# An antibody Fv against a nucleotidyl transferase domain

The starting design is an antibody Fv modelled against a polymerase nucleotidyl transferase domain-containing protein, lying across one long loop of the target and reaching its N-terminus. All structures and binding outcomes here are computed predictions, not measurements.

Target sequence: MITQKQINEVVEVIVSKFKPEKIILFGSYASGTPTEESDLDLLVIKDSDVPSRLQNREVRKVTSGLKIPIDVIVKTKNDFEKYKDIVGTIIYPANKFGRVVYESR

Starting design: VH: QVQLVQSGAEVKKPGASVKVSCKASGYPFAFSVMHWVRQAPGQGLEWMGRITIYKDRTKYAPRLQDRVTMTRDTSTSTVYMELSSLRSEDTAVYYCARFSFNPDEDYWGQGTTVTVSS VL: DVVMTQSPLSLPVTLGQPASISCKSSQSLEDDIFGNALHWFQQRPGQSPRRLIYKGSERDSGVPDRFSGSGSGTDFTLKISRVEAEDVGVYYCMQLKYTPPTFGQGTRLEIK

Co-folded model of the target and the binder:
Amino acid sequence: MITQKQINEVVEVIVSKFKPEKIILFGSYASGTPTEESDLDLLVIKDSDVPSRLQNREVRKVTSGLKIPIDVIVKTKNDFEKYKDIVGTIIYPANKFGRVVYESR
Amino acid sequence: QVQLVQSGAEVKKPGASVKVSCKASGYPFAFSVMHWVRQAPGQGLEWMGRITIYKDRTKYAPRLQDRVTMTRDTSTSTVYMELSSLRSEDTAVYYCARFSFNPDEDYWGQGTTVTVSS
Amino acid sequence: DVVMTQSPLSLPVTLGQPASISCKSSQSLEDDIFGNALHWFQQRPGQSPRRLIYKGSERDSGVPDRFSGSGSGTDFTLKISRVEAEDVGVYYCMQLKYTPPTFGQGTRLEIK
């Protein structure tokens, strides 16, 4: 299973190189039900005009050197604010039941 | 109030299939992992598999992987376990369970008795 | 598969006396984030299992304080300080660190 040191390393790399507004840990690590094959599930919120798909690619490049099973989803700040209270996307359950592991000032 | 409520008892003939449901309520279903465990009469507990709900990802016990399928319906907060090509050795009580490292998060269904007889 | 070995498998006890159940794992169950990935369950006759102890030593609320868990790594113990009639049943340890999760064989506790 993934260690706390590994979680900290992933968050630090994303923050230093990508400079997001918020990172939310979700999935089985956030719910207390991790398994041996569980990924580290992160929702990364970045205020940007760049489409989320291109930002996903960038974050994956930034984290690819870490030998940690990571599942990263990047959303724009506008999409996060729009969907955080609306059932239907991963944003809703991540906002309601996830754990904020980084937030900019 | 957390509940895992399973479907009722079933009697099957060898070679048939059974599909047991487990409806969850009272906790954040989407981010959980649901396990299935069975217990043959007078025997211990045997892990059958698990489903990671929001990823729709399954992992099965090697002994059962060719015969077991686990699915979920997020709109009804329900998981299903289907076991095919039933044998008399599959006679057991089948449980859904949530295994957690958090305090007070011990959740088991009431069990579903499946009897396989010729 | 990680083998979980319980002893004894049958445990007759006089009311009011202590009971002790051993669980040994073929691999270390220590985890950096979650501690010891070992739970203890009680199954009363005709009922679903119920968790007593999680992470090797933590008691769920509502579990009587006469139940305690100890140990780490590969060796774990469940103790009942004074056995009561309601404690009759089968006790299982389970590891959650490795796939597949595995249970001990069970220890049947009975009152003599």

Binder residues carry H: or L: for the heavy or light chain, and target residues have no prefix. Numbering runs sequentially along each chain and follows no antibody scheme.

In CDR-H1, H:Phe31 rests in a largely hydrophobic patch formed by Phe26, Gly27, Ile90, Pro93, Ala94 and Phe97. CDR-H2 meets an acidic surface, where H:Arg50 forms a salt bridge with Glu37, H:Arg57 with Asp39, and H:Lys55 with Asp39, Asp41 and Asp71. CDR-H3 hydrogen-bonds to the loop backbone at Ser31 and Gly32. On the light chain, CDR-L1 covers the N-terminus along with Tyr29 and Pro34, while L:Thr99 hydrogen-bonds to Glu36.

Each variant is compared with the baseline, meaning the best design up to that point.

## The light chain around the target's N-terminus

Swapping in L:Ile33Gln leaves the Fv an about equally good binder in the prediction. The CDR-L1 isoleucine lies against Thr3, Gln4 and Tyr29, whereas glutamine hydrogen-bonds to the Ile2 backbone. L:Asp32 loses its bond to Gln4, and L:Phe34 leaves Tyr29. The new polar contact may offset these losses. The baseline keeps isoleucine.

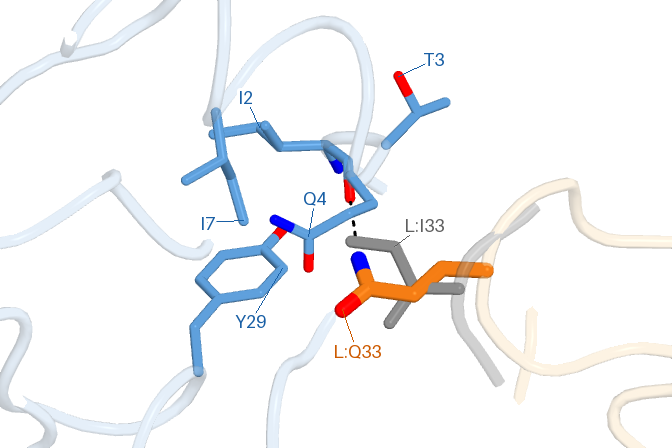
L:Ile33Gln near Ile2, Thr3, Gln4 and Tyr29, with the old side chain gray, the new one orange and target residues blue. Throughout, dashed lines are the polar contacts of just the one model drawn; the discussion ignores those that don't recur across predictions.

If L:Phe34Trp is applied, predicted binding goes up. Tryptophan keeps phenylalanine's contacts with Met1, Tyr29 and Pro34 and also reaches Gly32, while H:Lys55 gains packing against Asp39. Glycine leaves its backbone accessible, and the broader indole ring plausibly covers that surface better. This variant becomes the baseline.

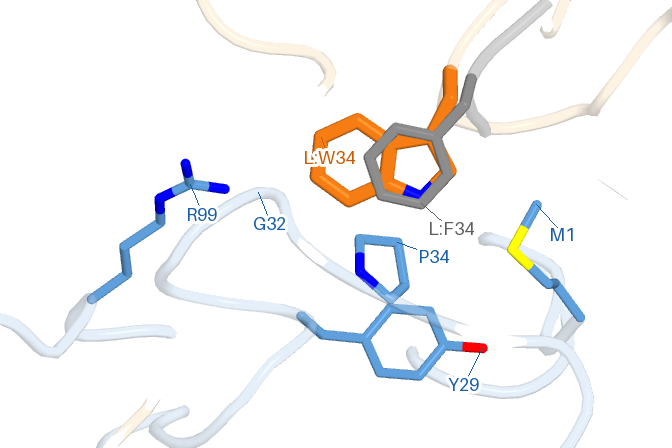
L:Phe34Trp with the target's Met1, Tyr29, Gly32 and Pro34.

The L:Asp32Gln variant's predicted affinity decreases sharply. Aspartate sits against Thr3 and hydrogen-bonds to the Gln4 backbone, but glutamine finds no lasting contact, and L:Asp31 comes away from Met1. Gln4 lies at the start of a helix, where exposed backbone NH groups tend to favor a short, negatively charged acceptor. That may explain the loss, and aspartate stays.

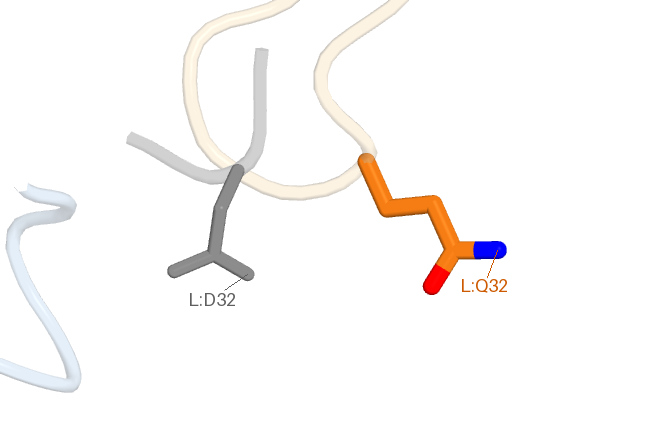
L:Asp32Gln, with the old binder laid onto the new pose and no target residue near enough to draw.

With L:Ala37Met and L:Tyr98His in place, predicted binding rises. In CDR-L1, alanine makes no steady contact, whereas methionine reaches Met1. In CDR-L3, histidine only grazes Glu36, as tyrosine does. The heavy chain adjusts too: H:Arg57 and H:Lys59 settle against Glu37, H:Ser100 trades its hydrogen bond to Gly32 for packing, and H:Arg98 leaves Thr33. The nonpolar contact between methionines is a tempting explanation, but neither mutation is tested alone. Both enter the baseline.

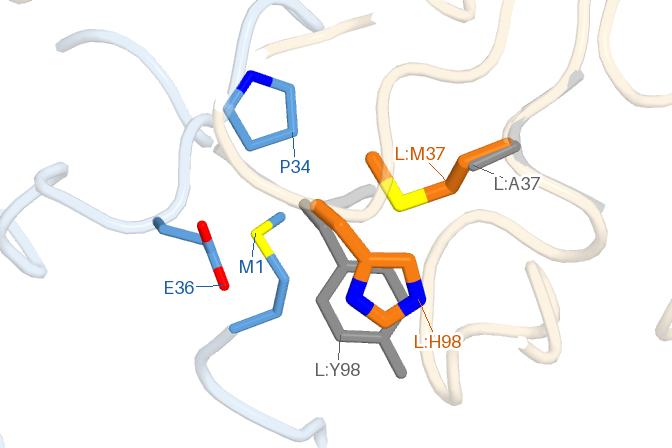
L:Ala37Met and L:Tyr98His with the target's Met1, Pro34 and Glu36.

Swapping in L:Met37Tyr makes the Fv a far weaker predicted binder. Methionine lies against Met1, but the tyrosine variant cannot be placed reliably on the target, so its contacts are unknown. Perhaps a rigid ring does not fit where a flexible chain does. Methionine is retained.

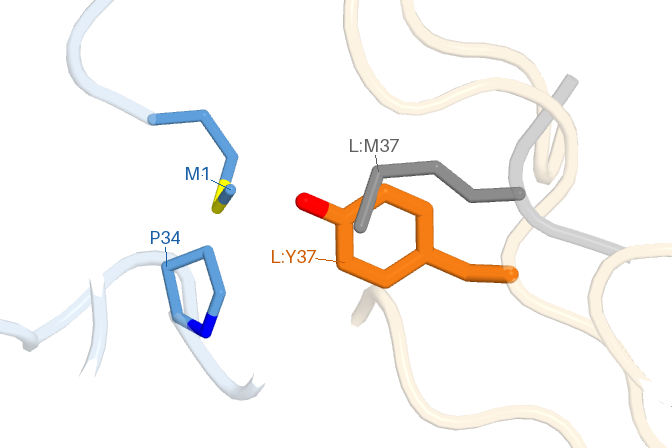
L:Met37Tyr with the target's Met1 and Pro34.

## The heavy chain along the target's long loop

If H:Thr52Asp is applied, modelled binding goes up. Threonine at this CDR-H2 position has no steady partner, and aspartate only brushes Ser28 and Ser38. H:Arg98 regains Thr33, while H:Ser100 loses its packing against Gly32. A carboxylate may suit the nearby serine hydroxyls or help organize its own basic loop, although such light contacts do not fully explain the gain. The mutation is carried forward.

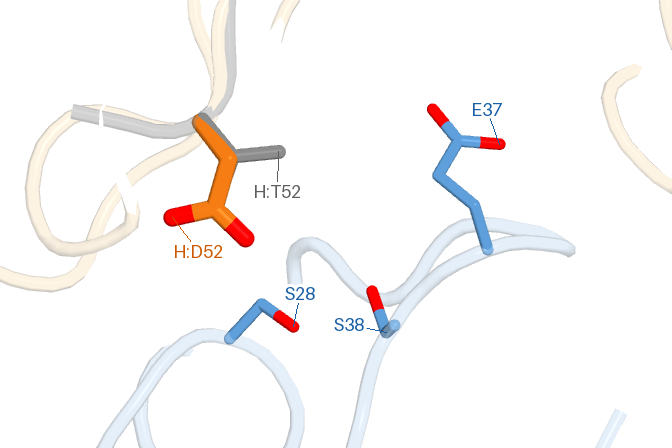
H:Thr52Asp with the target's Ser28, Glu37 and Ser38.

The H:Ser100Arg variant's computed affinity decreases. The CDR-H3 serine lightly touches Ser31, Gly32 and Thr33. Arginine lies against Thr33 and bonds to the Ser31 backbone, but H:Arg98 and H:Asn102 lose their own bonds to that backbone. The newcomer seems to compete with its neighbors, showing how a new contact can cost more than it brings. Serine stays.

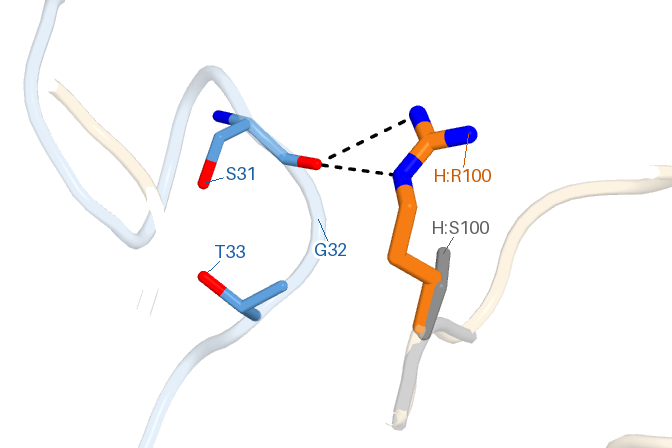
H:Ser100Arg with the target's Ser31, Gly32 and Thr33.

With H:Ser32Pro in place, predicted binding falls. Serine in CDR-H1 skims Ser31 and Thr33, while proline presses against Ser28. Packing is gained between H:Ala30 and Phe97, H:Tyr54 and Gly27, and H:Ser100 and Gly32. However, H:Phe31 loses Phe26, Gly27 and its backbone hydrogen bond to Ser31. Proline's restricted backbone probably shifts this aromatic neighbor, and the baseline is unchanged.

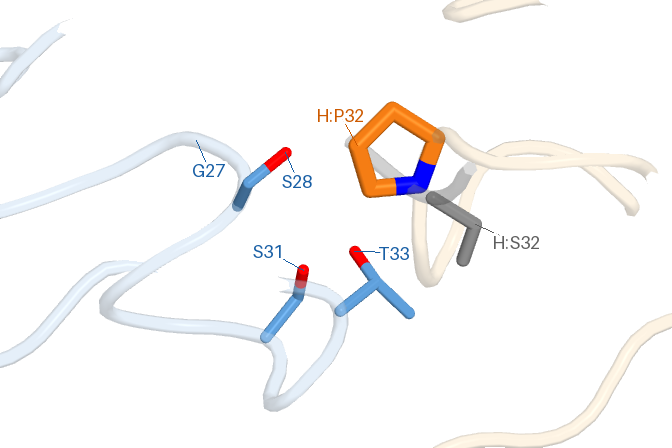
H:Ser32Pro with the target's Gly27, Ser28, Ser31 and Thr33.

## The light chain at Met1 and Glu36

Swapping in L:Asp31Val yields a weaker predicted binder. Aspartate rests against Met1, whereas valine only just reaches Thr3. L:Asp32 loses its bond to Gln4, L:Ile33 leaves Thr3 and H:Arg57 loses packing against Glu37, though H:Ser100 gains a bond to the Gly32 backbone. The β-branched side chain may distort CDR-L1, and it is not kept.

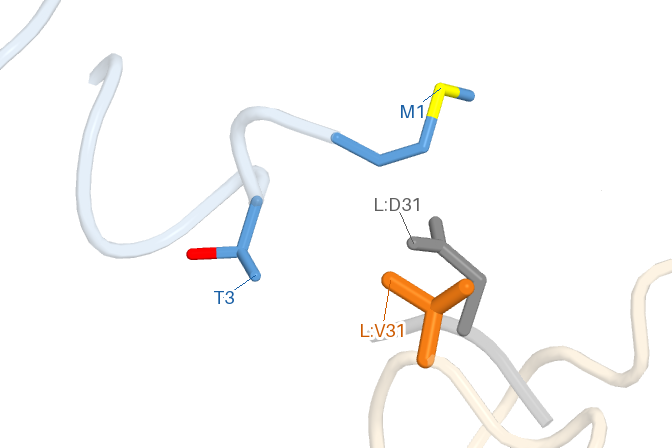
L:Asp31Val with the target's Met1 and Thr3.

If L:Thr99Ser is applied, predicted binding stays about flat. Serine preserves threonine's backbone and side-chain hydrogen bonds to Glu36, packs against that residue and adds a bond to Glu37. Meanwhile H:Arg57 loses its packing against Glu37. The shared hydroxyl appears to matter more than threonine's methyl group. The baseline retains threonine.

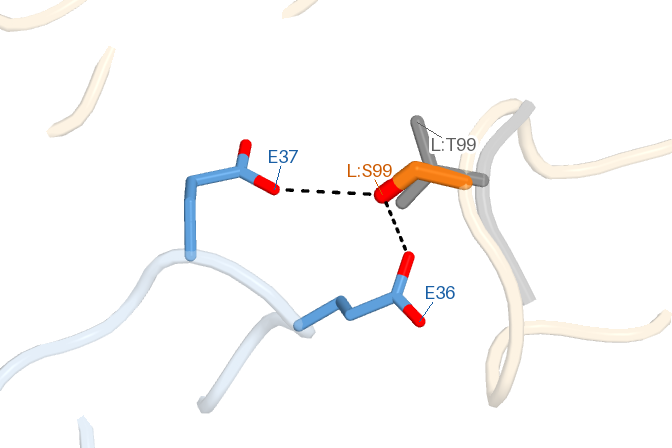
L:Thr99Ser with the target's Glu36 and Glu37.

The L:Asp31Phe variant's predicted affinity is roughly maintained. The ring extends the contact from Met1 to Ile2 and Thr3. L:Trp34 picks up Met1 again but leaves Tyr29, L:Ile33 loses Thr3, and H:Phe101 loses Pro34, so gains and losses may cancel. Since phenylalanine is tolerated, valine's penalty here more likely reflects shape than lost charge. Aspartate remains in the baseline.

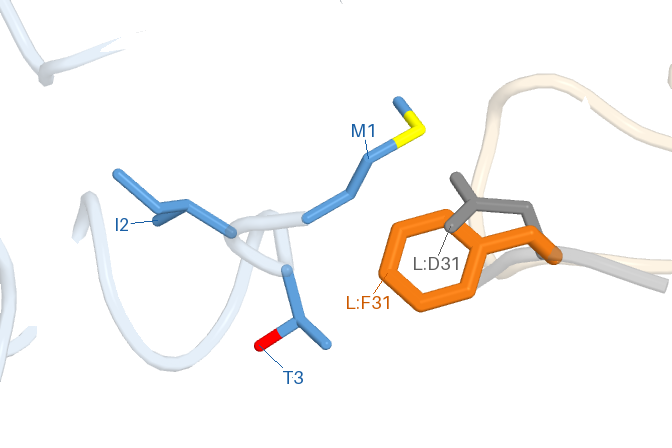
L:Asp31Phe with the target's Met1, Ile2 and Thr3.

## Charged and polar positions across the interface

With H:Lys55Asp and H:Phe101Arg in place, predicted binding falls steeply, and no dependable pose emerges. In the baseline, the lysine pairs with Asp39, Asp41 and Asp71, while the phenylalanine covers Pro34 and bonds backbone to backbone with Gly32. Aspartate would probably be repelled by the acidic cluster, and arginine may suit the proline surface poorly. Their effects cannot be separated, and neither is kept.

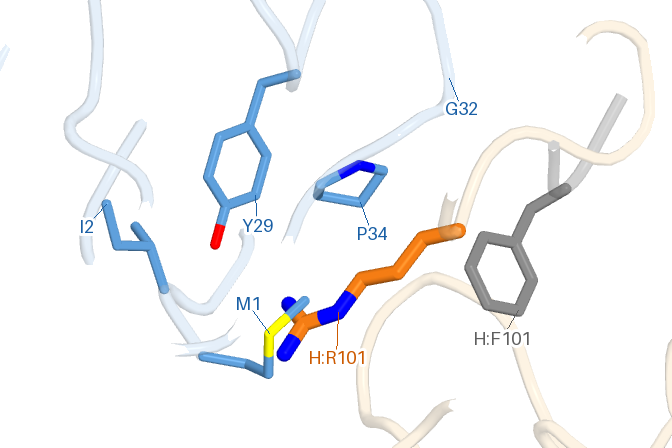
H:Phe101Arg near Met1, Tyr29, Gly32 and Pro34, with the variant laid onto the baseline's pose.

Swapping in H:Lys59Glu and L:Asp32Arg leaves a far weaker binder in the prediction, with a placement too uncertain to read. The first mutation puts a negative charge where lysine lies against Glu37. The second removes the aspartate that meets Thr3 and the Gln4 backbone, already sensitive to replacement by glutamine. Either charge reversal could be responsible, and both are dropped.

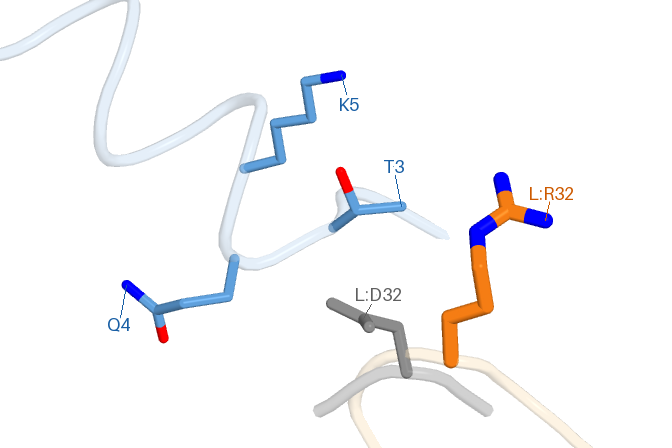
L:Asp32Arg near Thr3, Gln4 and Lys5, with the variant laid onto the baseline's pose.

If H:Asp52Gly is applied, computed binding goes down a long way. The faint contacts with Ser28 and Ser38 disappear, H:Phe31 loses Phe97, and H:Val33 loses both its backbone bond to Thr33 and its packing against Thr35. New contacts of H:Ser100 with Gly32 and L:Ile33 with Tyr29 do not compensate. Aspartate may help position the heavy-chain loops in a way that flexible glycine cannot, and it stays.

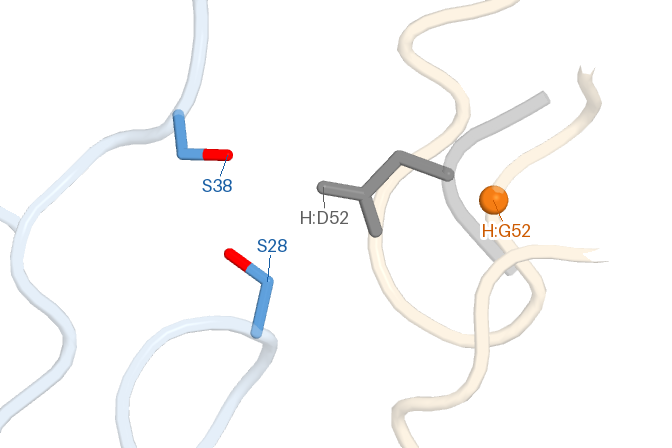
H:Asp52Gly with the target's Ser28 and Ser38.

The H:Ser100Asp variant's predicted affinity decreases greatly. Aspartate packs against Thr33, where serine only brushes the loop. H:Val33 loses its backbone bond to Thr33 and its contact with Thr35, and H:Arg98 loses its bond to Ser31. Both charges fare poorly here, suggesting that a small, neutral side chain best preserves the surrounding hydrogen bonds. Serine is retained.

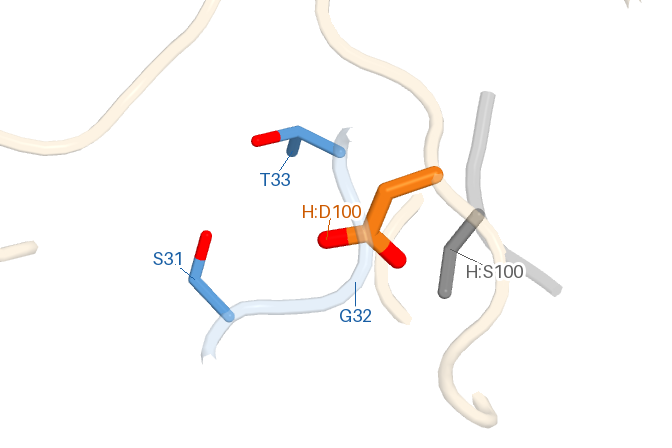
H:Ser100Asp with the target's Ser31, Gly32 and Thr33.

## The interface as a whole

The best design carries L:Phe34Trp, L:Ala37Met, L:Tyr98His and H:Thr52Asp. It is predicted to bind far better than the starting design, and its interface is modelled with confidence.

Final design: VH: QVQLVQSGAEVKKPGASVKVSCKASGYPFAFSVMHWVRQAPGQGLEWMGRIDIYKDRTKYAPRLQDRVTMTRDTSTSTVYMELSSLRSEDTAVYYCARFSFNPDEDYWGQGTTVTVSS VL: DVVMTQSPLSLPVTLGQPASISCKSSQSLEDDIWGNMLHWFQQRPGQSPRRLIYKGSERDSGVPDRFSGSGSGTDFTLKISRVEAEDVGVYYCMQLKHTPPTFGQGTRLEIK

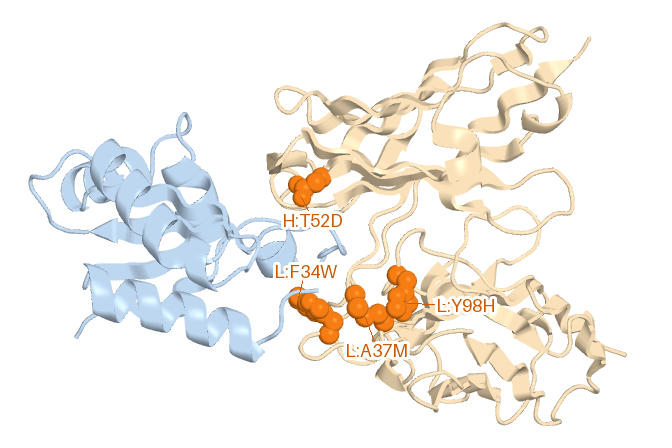
The final complex, with the target pale blue, the binder pale orange and side chains that differ from the start as orange spheres.

On the heavy chain, the predictions favor an aromatic H:Phe31 seated in the hydrophobic patch, with basic H:Arg50, H:Lys55, H:Arg57 and H:Lys59 facing the acidic surface. This reading rests on contacts and paired mutations, since none of these positions is changed alone. Aspartate is the preferred residue among those tried at H:52, and a small serine at H:100 leaves H:Val33, H:Arg98 and H:Asn102 bonded to the target's loop.

On the light chain, the predictions favor aspartate at L:32 beside the helix start, a broad aromatic at L:34, and flexible methionine at L:37, accompanied by histidine at L:98. Either serine or threonine serves at L:99, while L:33 tolerates glutamine and L:31 tolerates phenylalanine.

The predictions argue against acidic residues facing the target's carboxylates, longer side chains at L:32, tyrosine at L:37 and valine at L:31. They also disfavor proline at H:32, glycine at H:52 and either charge at H:100, positions that hardly touch the target themselves but appear to support the residues that do.